The target was the bacterial mRNA interferase RelE.

Target sequence: MTSSRKPAEPTEYALEFNAQALKEWGKLGSTIQLQFARKLKERLENPRVEADKLRDMPNCYKIKLRSIGYRLVYEVIDSRLVVTVIAVGKRERSKVYGRAANRL

Starting nanobody (VHH) sequence, numbered sequentially along the chain: QVQLVESGGGMVQPGGSLRLSCAASGFAFMLYHMSWVRRAPGKGPEWVSTIYWYDGSTNYADSVKGRFTISRDNAKNTLYLQMNSLKPEDTALYYCAAHSGRGGPDHWGQGTQVTVSS

Computed backbone of the complex, before any changes:
């Protein structure tokens, strides 16, 4: 049997996007996308960061880009080893969190 | 709406070169690991190379190391495979694949044919 599998990666969650979140992601400028990508890389290795857990949204967490006011909300699904981005955008009086809650 | 469209295949003599492209749309390309997988006549799929999204690191099957170079351009949503010093055993249908985790690919292209014969 010749192997056609790629080399094994370290234990890591897969990344998925909710359809609306993908649309929101596409509207971000490339500099903002790069900043979120760097933080997502870290979160995919250890996604349950207690300090960023959202109170009223089970298994959901946030990533903040504090200097520019952007937020990304994701859900952790341990049974499938998946992190799903639920919403992303500029924080305007918690609108990004309300969108994420409606998409669960 | 996810699309992966390969191009650049063709016929070439042993020792020649080809550059494959894979145009991607409908997903967050910059956040996907990208691979080339080939299927030779009468054989199952064989992994060729992967480029990882988070640092751009690359890995290759032993049979192509030193001859093939995978690369990507996130601004153009395009994956590339530069194939040098081609051999008859490189003849195959070459597929572009996108994957977000350690399971199999989430998305596949239709493939582009590479034929190496004298």
């Amino acid at each position: 049997m010749t192997s056609s599998r790629k080399p094994a990666e370290p234990t890591e969650y897969a990344l998925e996007f909710n359809a609306q979140a993908l649309k929101e992601w596409g509207k971000l400028g490339s500099t903002i996308q790069l900043q979120f990508a760097r933080k997502l890389k870290e979160r995919l290795e250890n996604p349950r960061v207690e300090a960023d857990k959202l109170r009223d949204m089970p298994n959901c967490y946030k990533i903040k880009l504090r200097s520019i006011g952007y937020r990304l909300v994701y859900e952790v699904i341990d049974s499938r080893l998946v992190v799903t981005v639920i919403a992303v955008g500029k924080r305007e009086r918690s609108k990004v969190y309300g969108r994420a809650a409606n998409r669960l | 709406q996810v699309q992966l469209v390969e191009s650049g295949g063709g016929m070439v003599q042993p020792g020649g070169s080809l550059r494959l492209s894979c145009a991607a749309s409908g997903f967050a390309f910059m956040l996907y690991h990208m691979s080339w997988v080939r299927r030779a006549p009468g054989k199952g799929p064989e992994w060729v190379s992967t480029i990882y999204w988070y640092d751009g690191s690359t890995n290759y099957a032993d049979s192509v190391k030193g001859r093939f170079t995978i690369s990507r351009d996130n601004a153009k949503n395009t994956l590339y495979l530069q194939m040098n010093s081609l051999k008859p055993e490189d003849t195959a249908l070459y597929y572009c694949a996108a994957h977000s985790g350690r399971g199999g690919p989430d998305h596949w292209g239709q493939g582009t044919q590479v034929t190496v014969s004298s």

All structures and outcomes described here were predicted computationally, and none was tested by experiment.

The first variant, H33S in CDR1, left predicted binding about the same. The binder's His33 had no consistent contact with the target, whereas the smaller serine formed a hydrogen bond to target Glu9. That bond brought no evident benefit here, and the starting design remained the baseline.

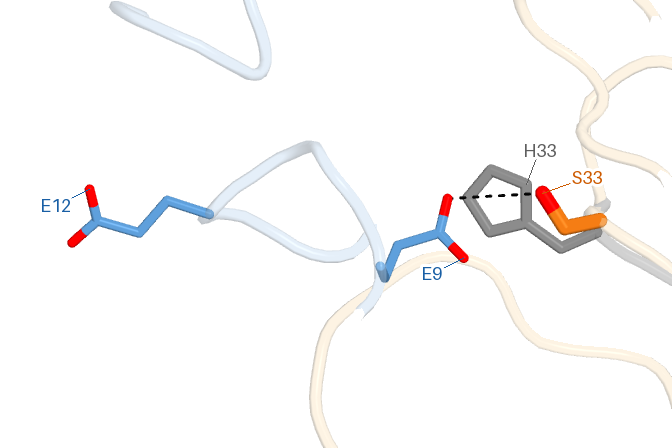
H33S with target Glu9 and Glu12, showing the old side chain in gray, the new one in orange and target residues in blue. Throughout, dashed lines are the polar contacts of just the one model drawn; a bond that most other predictions lack is treated as absent in the text.

With Y54N in CDR2, computed binding was essentially unchanged. Asparagine lay against target Lys41 as the tyrosine had, suggesting that this contact did not require an aromatic ring. The binder's Tyr95 and Trp108 also picked up contacts with target Met1, to no apparent advantage. The substitution was not kept.

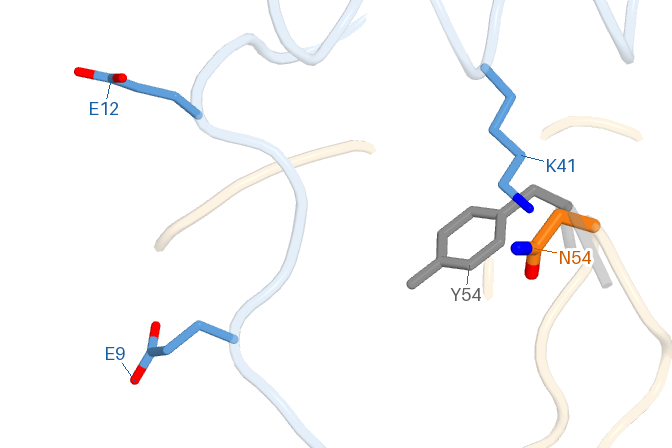
Y54N with target Glu9, Glu12 and Lys41.

The CDR3 variant G103F was predicted to bind better and became the baseline. Neither glycine nor phenylalanine touched the target consistently at this stage, so the contacts did not explain the gain. Replacing a flexible glycine may have restricted the shapes available to the loop.

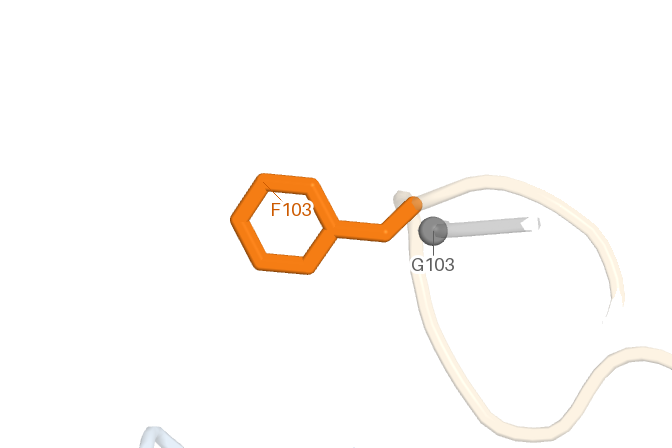
G103F, with no target residue near enough to be drawn.

When H33S was made on the baseline containing Phe103, predicted binding was much stronger. Here the binder's His33 had rested against target Pro10, and serine exchanged that contact for a hydrogen bond to target Glu9. Framework Trp47 gained contacts with target Ser4, Arg5 and Lys6, while binder Tyr52 lost one with target Ala8. Because the same substitution had been neutral in the starting design, its benefit appeared to depend on Phe103. G103F/H33S was carried forward.

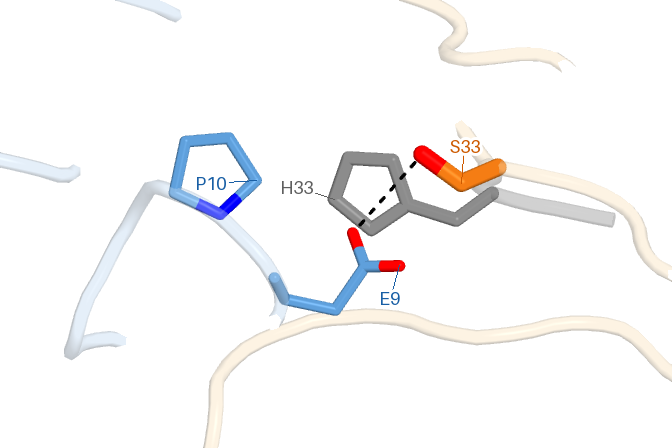
H33S with target Glu9 and Pro10.

Y52D in CDR2 was computed to be highly unfavorable and was discarded. The tyrosine had packed against target Pro10, but aspartate found no stable partner. The binder shifted on the target, losing the hydrogen bond from its Ser33 to target Glu9 and the contacts of its Trp47 with target Ser4 and Lys6. One plausible cause was repulsion between the new carboxylate and target Glu9.

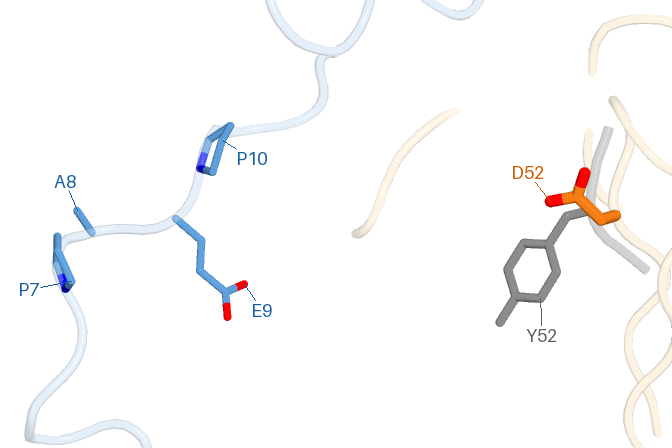
Y52D with target Pro7, Ala8, Glu9 and Pro10.

Computed binding went down sharply with W53I, at the next position in CDR2. The binder's Trp53 had lain against Ala37 and Lys41 on a target helix, where a broad indole ring could cover both a methyl group and the aliphatic part of a lysine. The isoleucine variant could not be placed reliably on the target, perhaps because a smaller, branched side chain could not span that surface. Tryptophan was retained.

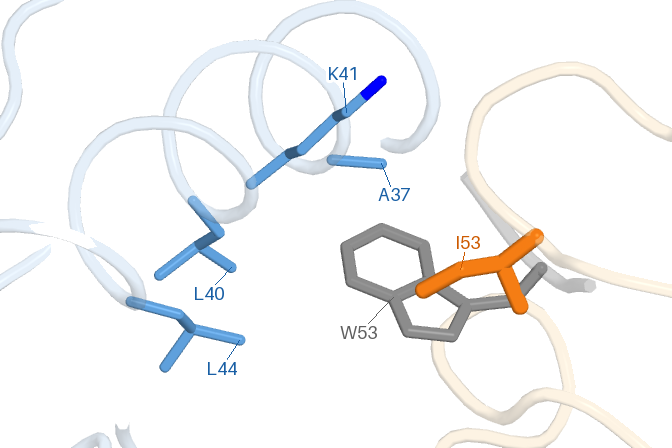
W53I with target Ala37, Leu40, Lys41 and Leu44.

A28W in CDR1 was expected to hurt binding severely. The binder's Ala28 had sat against Phe17 on a target strand, and with tryptophan in its place no dependable arrangement of the complex emerged. The site probably had room for a methyl group but not for a bulky double ring, despite its hydrophobic character. The baseline kept alanine.

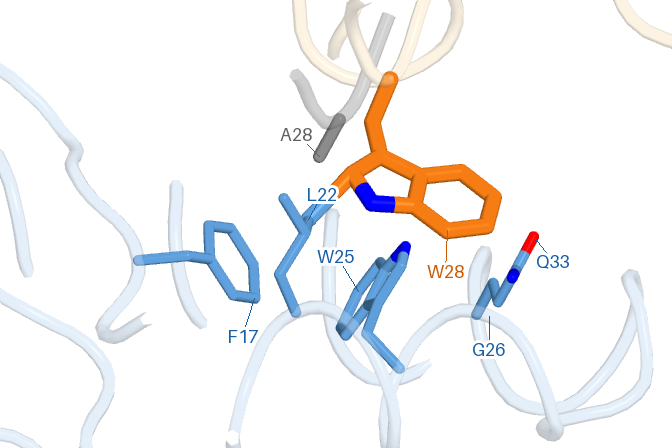
A28W with target Phe17, Leu22, Trp25, Gly26 and Gln33.

The CDR3 variant R102Y was predicted to bind far worse and was not adopted. Arginine had formed hydrogen bonds to the backbone of target Glu9 and Pro10 while lying along Glu9, Thr11 and Glu12. Of these interactions, tyrosine kept none, touching target Ala8 instead, although a bond between its own backbone and that of target Thr11 survived. Binder Tyr52 and His99 also lost contact with target Pro10 and Glu9, respectively. A long, positively charged side chain with several hydrogen bond donors seemed to suit this acidic loop much better than a phenol ring.

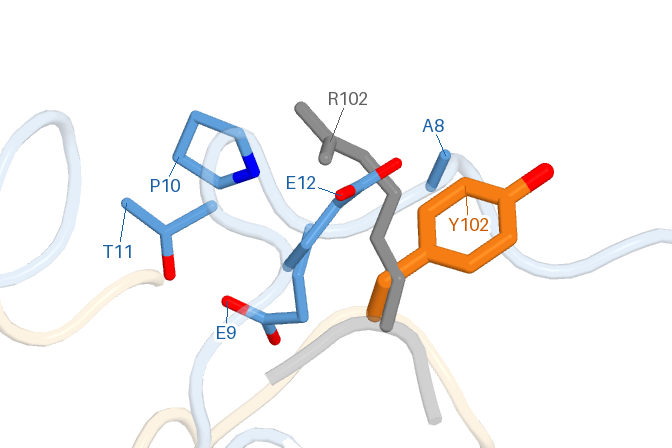
R102Y with target Ala8, Glu9, Pro10, Thr11 and Glu12.

Predicted binding was much weaker with Y54D. In this baseline the binder's Tyr54 touched target Pro10 and Lys41, whereas aspartate held no lasting contact and the binder changed position. Binder Ala28 reached target Trp25, and binder Leu31 met target Lys41 through packing and a backbone hydrogen bond. However, binder Ser33, Trp47 and Tyr52 parted from target Glu9, Pro7 and Pro10, respectively. The similarly sized asparagine had been tolerated, albeit in the starting design, which pointed to negative charge near the target's acidic loop as the likely problem. Tyr54 stayed.

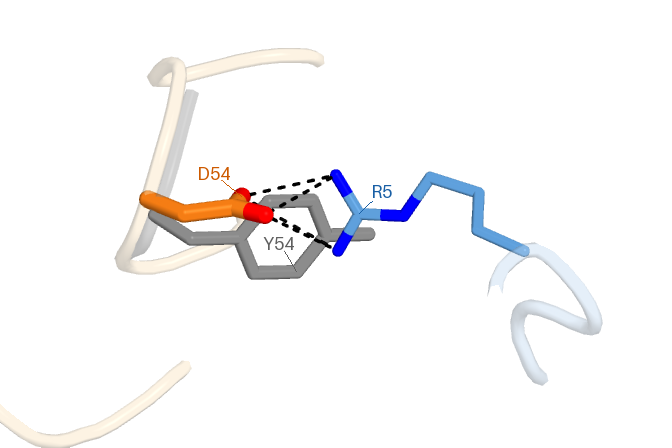
Y54D with target Arg5, the previous binder superimposed on the new pose.

N59F in CDR2 was computed to be favorable. Both side chains contacted target Pro7, but an aromatic face generally makes a better partner for a proline ring than a polar amide does. In addition, binder Thr50 came against target Pro7, and binder Tyr52 gained a hydrogen bond to the backbone of target Ala8. G103F/H33S/N59F became the baseline.

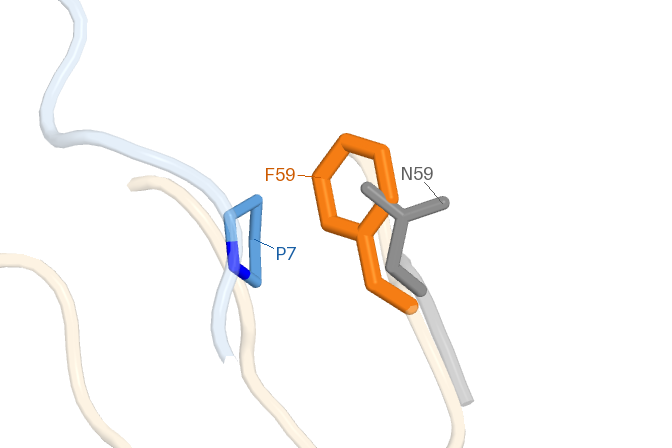
N59F with target Pro7.

At the same position, F59L sent computed binding steeply down. Leucine still touched target Pro7, but binder Trp47 lost its contact with target Ser3, and binder Arg102 no longer packed against target Thr11. Hydrophobicity alone appeared insufficient, and the flat ring may have positioned the target's N-terminal segment better than a branched chain could. Phenylalanine was kept.

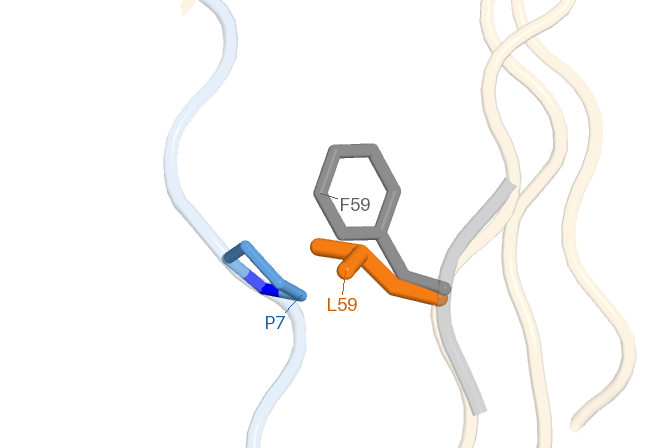
F59L with target Pro7.

The CDR1 substitution Y32V was expected to hurt binding greatly and was set aside. The binder's Tyr32 had formed a hydrogen bond to the backbone of Leu15 in a target strand. Valine, which is shorter and lacks a hydroxyl, made no persistent contact. Binder Ser100 also lost its own bond to that backbone and its packing against target Ala14, suggesting that the tyrosine helped hold CDR3 against the strand.

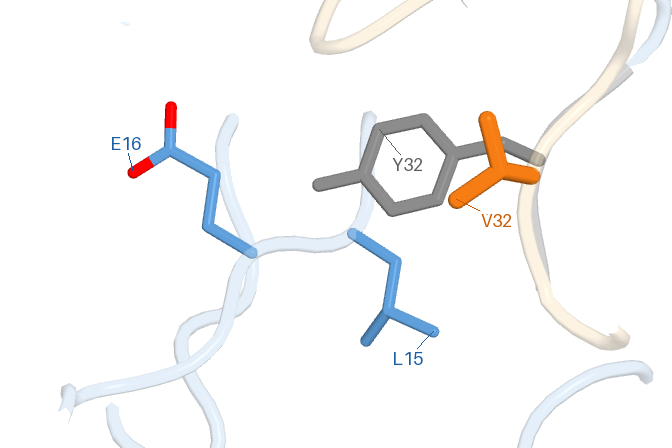
Y32V with target Leu15 and Glu16.

The reversion S33H was predicted to bind much worse. Histidine formed a hydrogen bond to target Glu9 just as serine had, so that bond alone could not account for the preference. The losses lay elsewhere: binder Tyr32 no longer bonded to the backbone of target Leu15, and binder Trp47 and His99 separated from target Ser3 and Lys6, respectively. In designs carrying Phe103, the small size of serine may have let neighboring residues settle against the target. Ser33 remained in the baseline.

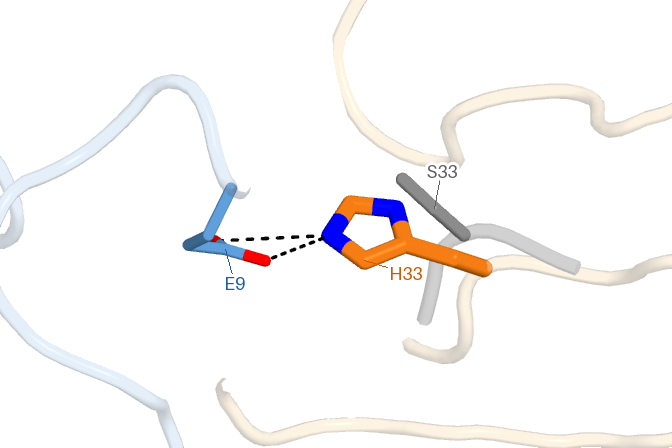
S33H with target Glu9.

Y52A made little difference to computed binding and was not carried forward. Alanine gave up the tyrosine's packing against target Pro7 and Pro10 and its hydrogen bond to the backbone of target Ala8. A backbone bond between binder Arg102 and target Glu12 disappeared as well. The ring thus seemed dispensable, which supported charge as the explanation for Y52D, although that variant had been made before Phe59 was present.

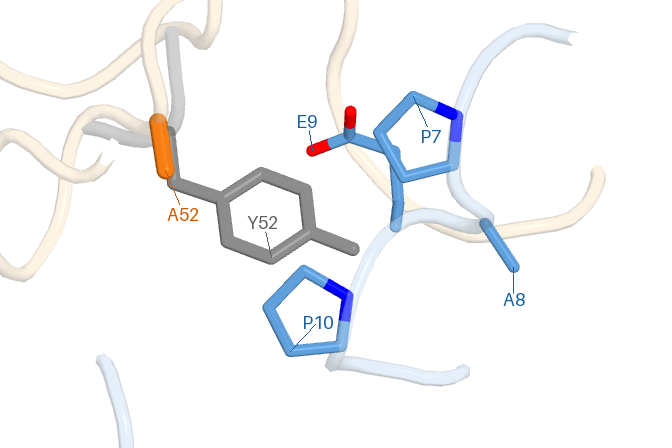
Y52A with target Pro7, Ala8, Glu9 and Pro10.

The Y52R variant was predicted to bind about as well as the baseline. Arginine preserved the hydrogen bond to the backbone of target Ala8 but not the proline contacts, and the backbone bond between binder Arg102 and target Glu12 was again absent. A positive charge here appeared to be tolerated without being rewarded, and tyrosine was left in place.

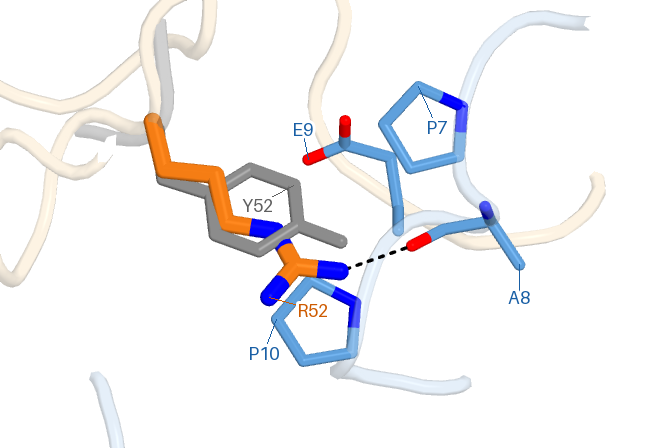
Y52R with target Pro7, Ala8, Glu9 and Pro10.

With F59S, predicted binding was weaker, and the baseline stood. Serine only grazed target Pro7, and the contacts that had arrived with phenylalanine were lost, namely binder Thr50 with target Pro7 and binder Tyr52 with the backbone of target Ala8. This was consistent with a preference for a ring at position 59, though the contacts did not explain why serine cost less than leucine.

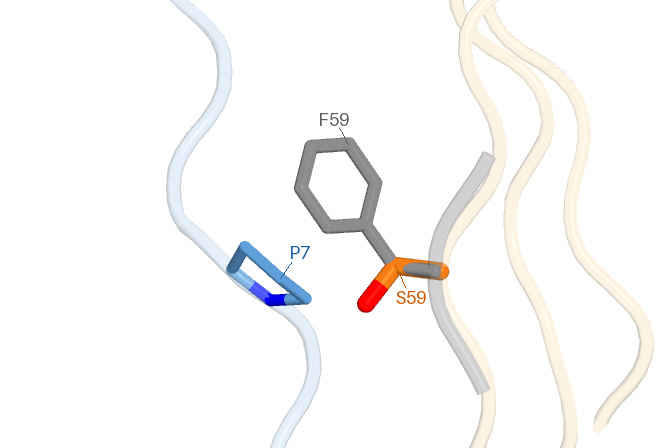
F59S with target Pro7.

The best design overall was H33S/N59F/G103F. It was predicted to bind far better than the starting nanobody, and its interface was modelled with confidence.

Final sequence: QVQLVESGGGMVQPGGSLRLSCAASGFAFMLYSMSWVRRAPGKGPEWVSTIYWYDGSTFYADSVKGRFTISRDNAKNTLYLQMNSLKPEDTALYYCAAHSGRFGPDHWGQGTQVTVSS

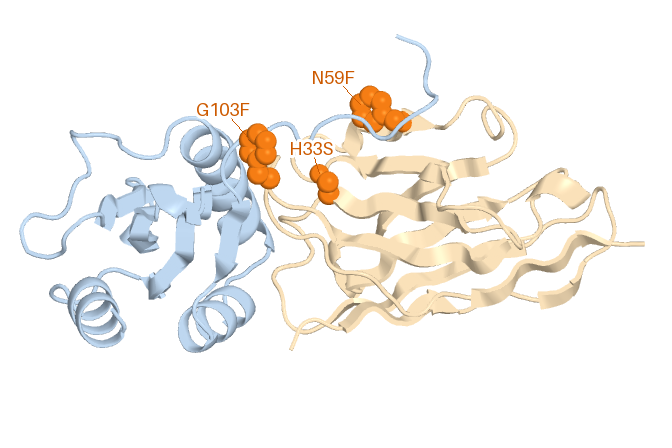
The whole final complex, with the target in pale blue, the binder in pale orange and the side chains that differ from the start as orange spheres.

Taken together, the predictions favored a binder that engaged both the folded body of RelE and its N-terminal loop. On the folded body, they favored a small side chain at binder position 28 against target Phe17, tyrosine at 32 to reach the backbone of target Leu15 alongside binder Ser100, and tryptophan at 53 across target Ala37 and Lys41. Binder Met30 and Leu31 covered the largely hydrophobic patch around target Trp25, but were never varied.

Along the loop, the predictions favored an aromatic ring at binder position 59, sharing target Pro7 with framework Trp47, and arginine at 102 along the acidic stretch from target Glu9 to Glu12. Serine was preferred at binder position 33 once phenylalanine occupied 103, and in the final model that phenylalanine lay against target Glu12 and Leu81. Binder position 52 accepted alanine or arginine, and 54 accepted asparagine in the starting design. The changes to avoid, according to the predictions, were aspartate at 52 or 54, a bulky ring at 28, a return to histidine at 33, tyrosine at 102, and smaller nonaromatic replacements for the rings at 32, 53 and 59.